# Shaping a minibinder for an NTF2 family protein

A tryptophan, with its broad indole ring, lies on one strand of the site considered here. It belongs to the target, a nuclear transport factor 2 (NTF2) family protein from an uncultured Tateyamaria species, whose sequence below may cover just one domain. The binder was a 63-residue minibinder. All structures and effects on binding are estimates from structure prediction, not measurements.

Target sequence: MSTQTQTAAEIAAELFDHYRAQDVPAMVAMFKPEGIVEYVPFALAGPVEQVGPGSWGVLIDSFPNLSNSIHSITGDASGRKAWIDVDISGTQAKEAFGVPSKGHAYNLRHLFVLDTDENGKITHMTAFWDNVDWYRQLGKETID

Starting binder: MSSFKEFVEIIEEIIEYGLTIEEVVYLYKIFKDDPKKFAKAMFIVKQLKKKDGEDILEFVFKV

In silico complex, binder last:
């Protein structure tokens, strides 16, 4: 066995495998205990132990067929930062994030940035997407 | 109006120059809120990639 720590790119691939398997505990376990999950479209950031299950768990419950398809993972020279270009998809079965369920399917491009430490643990995950497009795909009424 | 696909593609074109998370957040905000600035940023990326400029990020963030 190599004594080298997994690269951030390798860690990213494993994280998204767990996400496709809908294994939230396995996803959380990949983070440093004080690791941060940040969702830029929601202006939300917090500890993985709260934000992870509070987002991934809610998404999986509300979109039972939630899955992802990776376009690319790019690691930097340090081996401690990775960029993930990925589509996340699902069909809504329950209200989620203020959006009543109309049974619509979505497929939405995301950019994730993953930072890891010298022990191969995720210290920060930052996510970007187009939330207006997401709500549109789900059929959310746009204007009050 | 620019699509999020274009945003991701621009990010992917400049990652190699040492892009920071703060810079990505800034570009995301102009993608969302300032289509003229975002269009300028895309133009700069395409022009400076032709020159192999190591200062491409500096020019992108001055738009």
């Amino acid at each position: 066995m190599s004594t080298q720590t997994q690269t951030a790119a390798e860690i990213a691939a494993e994280l998204f495998d767990h996400y496709r398997a809908q294994d939230v505990p396995a996803m959380v376990a990949m983070f440093k205990p004080e690791g941060i999950v940040e969702y830029v479209p929601f202006a939300l950031a917090g500890p993985v132990e709260q934000v992870g299950p509070g987002s991934w768990g809610v998404l999986i419950d509300s979109f039972p067929n939630l899955s992802n398809s990776i376009h690319s993972i790019t690691g930097d020279a340090s081996g401690r930062k990775a960029w993930i270009d990925v589509d996340i998809s699902g069909t809504q079965a329950k209200e989620a994030f203020g959006v009543p369920s109309k049974g619509h399917a979505y497929n939405l491009r995301h950019l994730f940035v993953l930072d890891t430490d010298e022990n191969g643990k995720i210290t920060h995950m930052t996510a970007f997407w187009d939330n207006v497009d997401w709500y549109r795909q789900l059929g959310k009424e746009t204007i009050d | 109006m620019s699509s999020f696909k274009e945003f991701v593609e621009i990010i992917e074109e400049i990652i190699e120059y040492g892009l920071t998370i703060e810079e990505v957040v800034y570009l995301y905000k102009i993608f969302k809120d300032d289509p003229k600035k975002f269009a300028k940023a895309m133009f700069i990326v395409k022009q400076l990639k032709k020159k192999d400029g190591e200062d491409i990020l500096e020019f992108v963030f001055k738009v």

That tryptophan, W83, shared the site with other target strand residues, including D85, R109, L111 and F128, while W129 and D130 lay in a loop and V40 and P41 in a helix. The binder approached with helix 1, helix 2 and the loop between them. Each mutant was built from the best design so far, called the parent, and compared with it. Edits always refer to binder positions.

## 1. F7N+V25I+Y28F

The F7N+V25I+Y28F mutant was predicted to bind much less tightly than the parent. In the parent's helix 2, V25 rested on target F128, while Y28 touched target V40 and F128 and hydrogen-bonded to the W129 backbone. F7, in helix 1, only grazed target L111. The mutant could not be placed with confidence. Phenylalanine lacks tyrosine's hydroxyl, so a lost hydrogen bond is plausible, but the other edits may have mattered too.

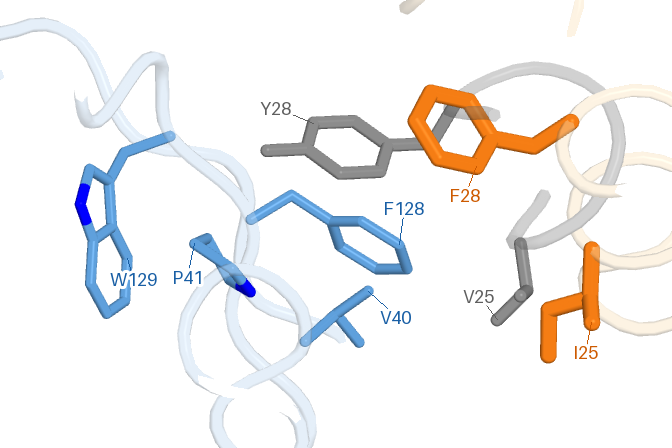
Y28F and V25I laid onto the parent's pose near target V40, P41, F128 and W129, with old side chains gray, new ones orange and target residues blue. Each close-up shows one of several predicted models, with close polar atoms joined by dashes; the discussion ignores those that don't recur across predictions.

## 2. F4L+V24L+Y28W

Predicted affinity after F4L+V24L+Y28W turned out far lower. The parent's F4, in helix 1, nestled against target R109, H110, F128, W129 and D130, and its V24, in helix 2, lay against target W83 and F128. No reliable pose emerged. Removing a ring at position 4 while enlarging positions 24 and 28 may have spoiled the fit in several places.

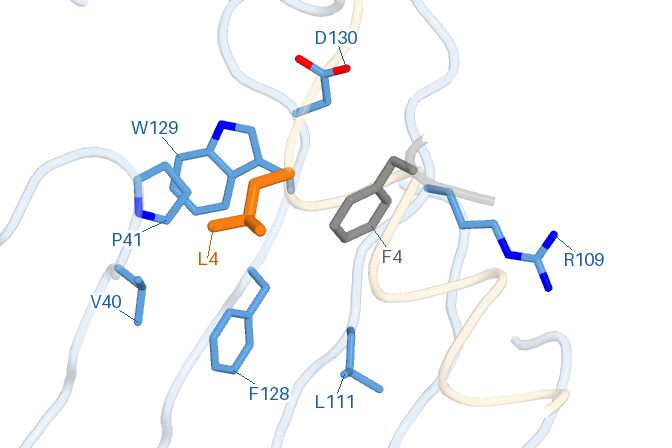
F4L laid onto the parent's pose, with target R109, F128, W129 and D130.

## 3. F4Y+V8I+L19I

The F4Y+V8I+L19I change hurt modelled binding badly. Besides the ring at position 4, it altered V8 in helix 1, which had touched target D85, and L19 in the loop, which had touched target W83. All were conservative substitutions, yet the binder's placement became uncertain, leaving no new contacts to show which was responsible.

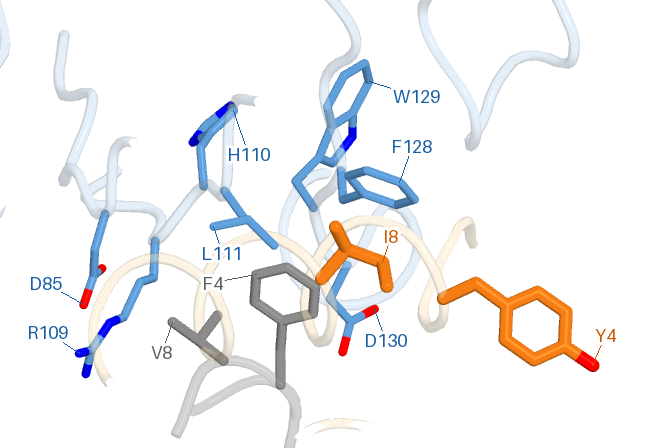
F4Y and V8I laid onto the parent's pose, near target D85, R109, F128 and W129.

## 4. F4I

The binder with F4I was expected to bind far less avidly than the parent. This edit alone was enough to leave it without a dependable pose. Isoleucine is hydrophobic, but its branched shape probably could not replace a flat ring lying among target R109, F128 and W129.

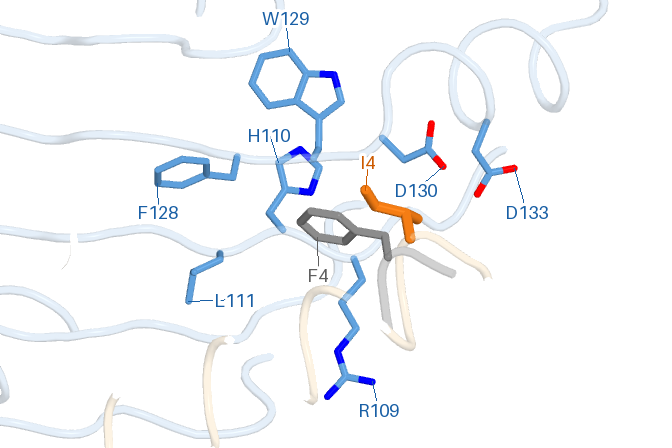
F4I laid onto the parent's pose, beside target R109, H110, F128 and W129.

## 5. F4W+E12Y+I21Q

The F4W+E12Y+I21Q mutant bound much less tightly than the parent in the prediction. The binder's W4 still met target R109, F128 and W129 and hydrogen-bonded to the R109 backbone, but lost H110 and D130. In helix 1, Y12 exchanged E12's hydrogen bond to target S72, and its contact with D85, for a bond to the W83 backbone.

In helix 2, Q21 kept target V113 and hydrogen-bonded to D115, but gave up I21's contacts with T126 and F128. The binder's V25 and Y28 also gained some packing. New hydrogen bonds have to pay for the water they displace, and these gains apparently did not offset the losses, though no single edit can be blamed.

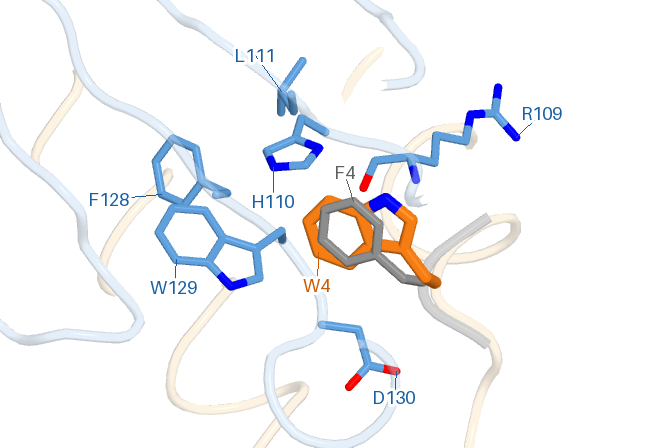
F4W among target R109, H110, F128, W129 and D130.

## 6. F4Y

Computed affinity following F4Y fell sharply, and the binder had no trustworthy placement. Tyrosine adds only a hydroxyl to phenylalanine, so the space by target R109 and W129 may have lacked room or a partner for that group. This edit could by itself account for the result of mutant 3.

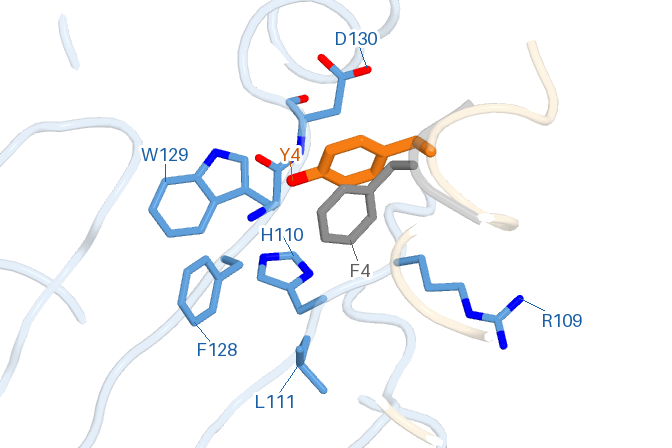
F4Y laid onto the parent's pose, near target R109, H110, F128 and W129.

## 7. Y28Q

The Y28Q change was predicted to hurt binding severely, and no convincing pose remained. Glutamine can hydrogen-bond, but it is shorter and more flexible than tyrosine. The binder's ring had probably done two jobs, covering target V40 and F128 while holding its hydroxyl toward the W129 backbone.

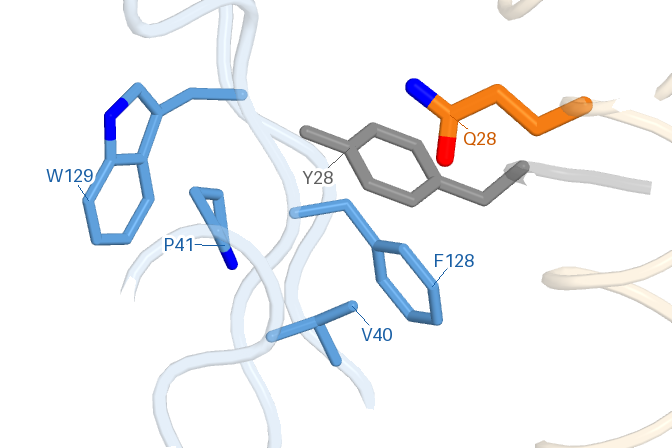
Y28Q beside target V40, P41, F128 and W129.

## 8. V24A

The binder with V24A was expected to bind more avidly than the parent. Its A24 kept target W83 but no longer reached F128. Elsewhere, binder F7 gained contact with target F128, while binder I21 lost T126 and F128. A smaller side chain, which also suits a helix better than valine, may have let the binder settle more comfortably, although the contacts alone do not explain the gain. This mutant became the parent.

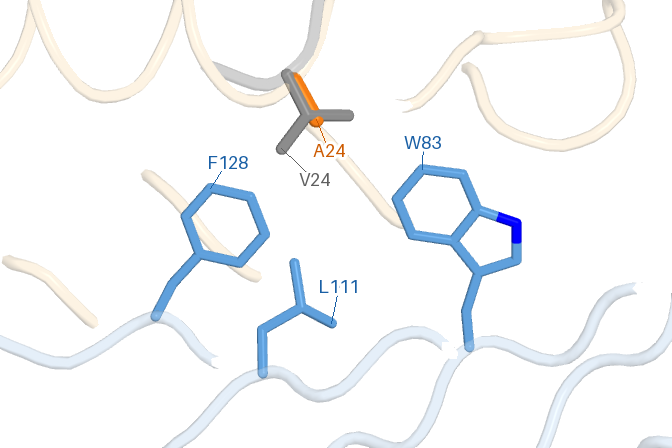
V24A near target W83, L111 and F128.

## 9. V8K+E12H+I15F

The V8K+E12H+I15F mutant was modelled as binding far less tightly than the parent. Binder V8 and E12 had both touched target D85, and I15, in the loop, had rested on target T74 and W83. Lysine near an aspartate might seem attractive, but target R109 was also nearby, and phenylalanine needs more room than isoleucine. With no credible pose, these remain possible explanations only.

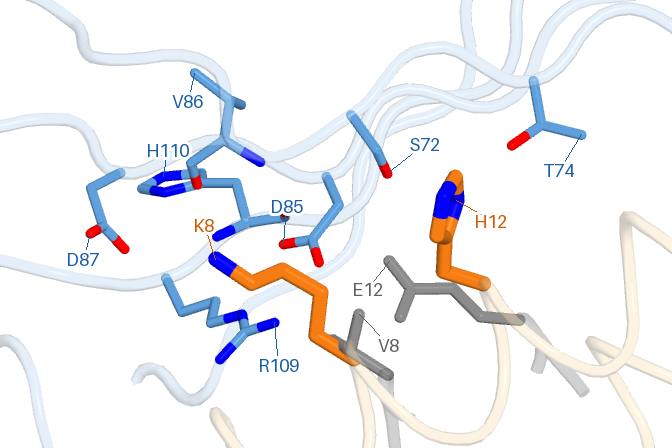
V8K and E12H laid onto the parent's pose, near target S72, D85 and R109.

## 10. K5E

Predicted affinity following K5E was essentially unchanged. In helix 1, K5 had placed a positive charge close to target R109. E5 removed that pairing and lay against the arginine, but formed no salt bridge. Charge at this position seemed to matter little, perhaps because water screened it. The edit was not carried forward.

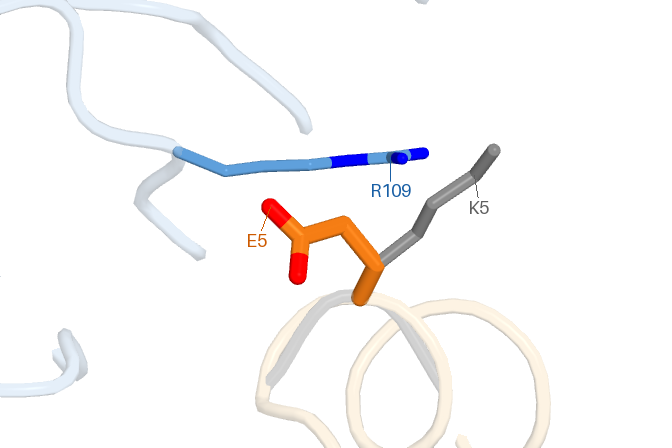
K5E next to target R109.

## 11. V8D

The V8D change did great harm to computed binding. Where V8 had touched target D85, the binder's D8 formed a salt bridge with target R109, and the whole binder shifted. Its F4 lost target R109, H110 and F128, while its F7 picked up W129 and D130 and its I11 reached R109. Attraction to the arginine, perhaps with repulsion from D85, appears to have drawn F4 out of its seat. A salt bridge can cost more than it brings.

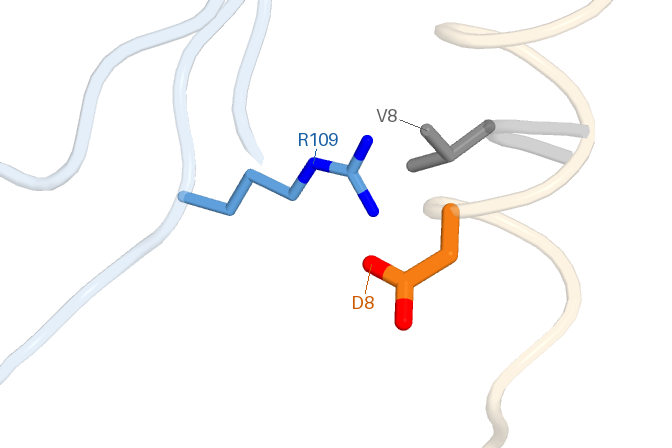
V8D and target R109, with the old binder laid onto the new pose.

## 12. F7Q+I15R+I21V

The binder with F7Q+I15R+I21V was expected to bind much less avidly than the parent. Binder F7 had leaned on target F128, I15 on T74 and W83, and I21 on V113. The mutant found no well-defined pose. Making two hydrophobic positions polar or charged and shortening another probably weakened the nonpolar face, though the separate effects are unknown.

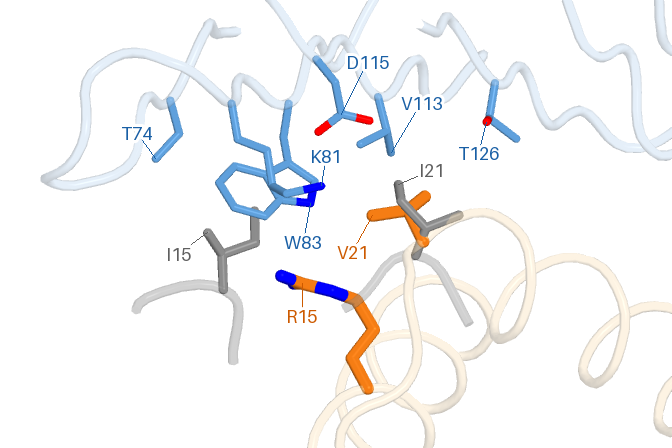
I21V and I15R near target T74, W83, V113 and T126.

## 13. F4T+L19V+A24Y

The F4T+L19V+A24Y mutant was predicted to bind far less tightly than the parent, and its position on the target was unresolved. It removed the ring at position 4, shortened a loop residue that had touched target W83, and put a large ring where A24 had met that same tryptophan. Gaps and crowding could both have contributed.

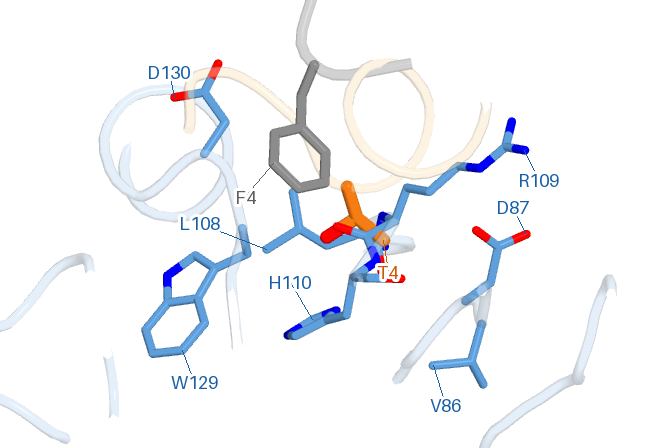
F4T laid onto the parent's pose, near target R109, H110, W129 and D130.

## 14. I11V+L19M+Y28N

Modelled affinity after I11V+L19M+Y28N came out much lower. The binder's V11, in helix 1, retained target W83 and L111, and its M19 retained W83. Its N28 still touched target F128 but lost V40, P41 and the hydrogen bond to the W129 backbone. New contacts from binder F7 to target L111 and binder I21 to target T126 did not compensate. Position 28 is the likeliest cause, in keeping with Y28Q, although it was not isolated here.

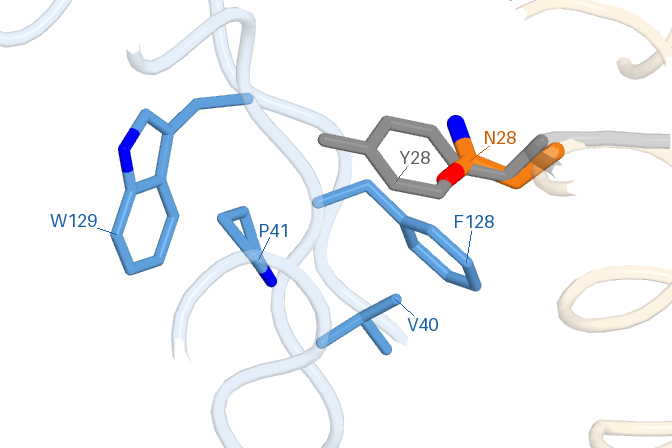
Y28N beside target V40, P41, F128 and W129.

## 15. F4L+V8W+T20M

The F4L+V8W+T20M change was predicted to hurt binding greatly. The parent's T20, in the loop, had only brushed target W83. The mutant could not be positioned reliably. Losing the F4 ring and forcing tryptophan into valine's place beside target D85 are both plausible causes.

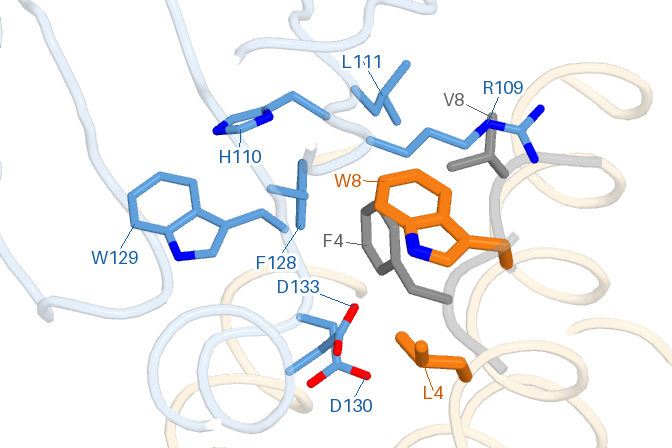
V8W and F4L near target R109, H110, F128 and W129.

## 16. E12F+V25E+D52G

The binder with E12F+V25E+D52G was expected to bind more avidly than the parent. Its E12 had hydrogen-bonded to target S72 but sat near the like charge of D85. F12 gave up that bond and spread across target T74, W83, I84, D85 and L111. Binder E25 still touched target F128, despite bringing a negative charge near target E38, and loop position 52 made no lasting contact before or after. Binder F7 gained target L111, and binder I21 regained T126 and F128.

Replacing a repelled charge with broad packing makes E12F the likeliest contributor, but it was never tested alone. All three edits were carried forward in the new parent.

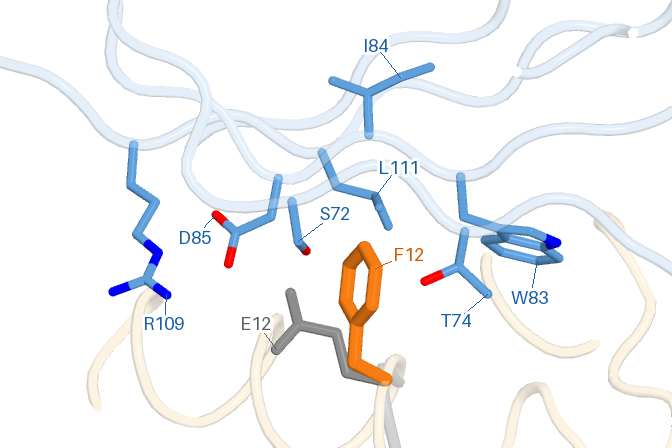
E12F with target S72, T74, W83, I84, D85 and L111.

## 17. F4G

The F4G mutant bound far less tightly than the parent in the prediction, with no secure pose. Glycine removes the whole side chain that had met target R109, H110, F128, W129 and D130, and it tends to destabilize helices. The added packing at binder position 12 evidently could not make up for this.

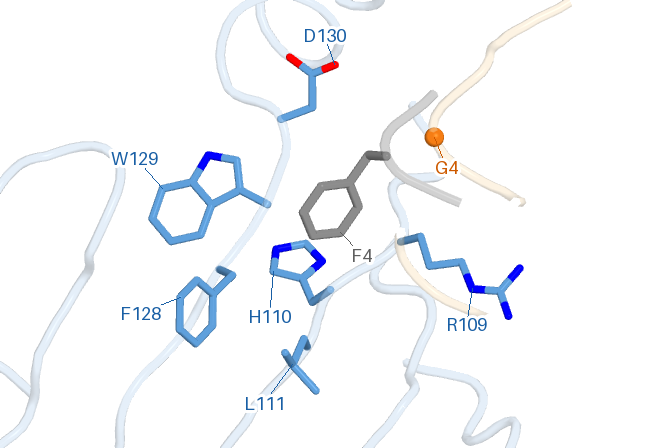
F4G laid onto the parent's pose, near target R109, H110, F128, W129 and D130.

## What this target wants

The best design was mutant 16, carrying E12F+V24A+V25E+D52G relative to the start. It was predicted to bind far better than the starting binder, with a confidently modelled interface.

Final binder: MSSFKEFVEIIFEIIEYGLTIEEAEYLYKIFKDDPKKFAKAMFIVKQLKKKGGEDILEFVFKV

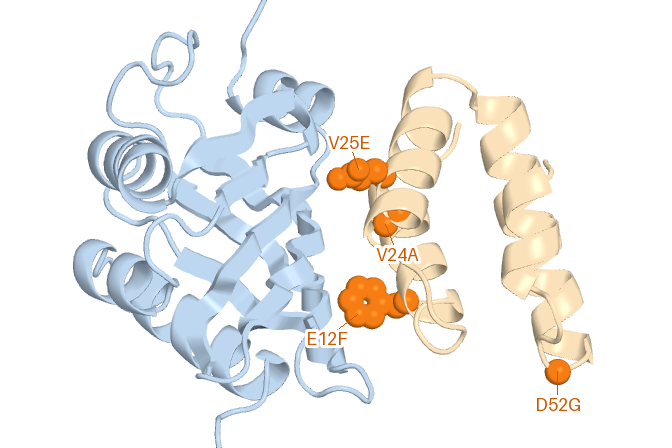
The final complex, with the target pale blue, the binder pale orange and side chains that differ from the start shown as orange spheres.

The predictions favor a largely hydrophobic binder face with closely fitted aromatic residues. Position 4 wanted phenylalanine against target R109, F128 and W129: isoleucine, tyrosine and glycine each caused a large predicted loss alone, and no combination that replaced it fared well. Position 28 favored tyrosine, with its ring on target V40 and F128 and a hydrogen bond to the W129 backbone.

Around target W83, the best design used alanine at binder position 24, the only improvement traced to a single edit, and phenylalanine at 12, supported only in combination. Binder I11, I15 and L19 completed the cover of that tryptophan, while F7 and I21 met target F128 and its neighbours. Position 5 accepted either charge, and E25 and G52 may simply have been tolerated.

The predictions argue against aspartate at binder position 8, where the small, neutral valine was never bettered. Less firmly, they discourage bulk at 24 and polar replacements at 7, 15 and 21. Above all, they disfavor trading well-fitted packing for a new salt bridge or hydrogen bond.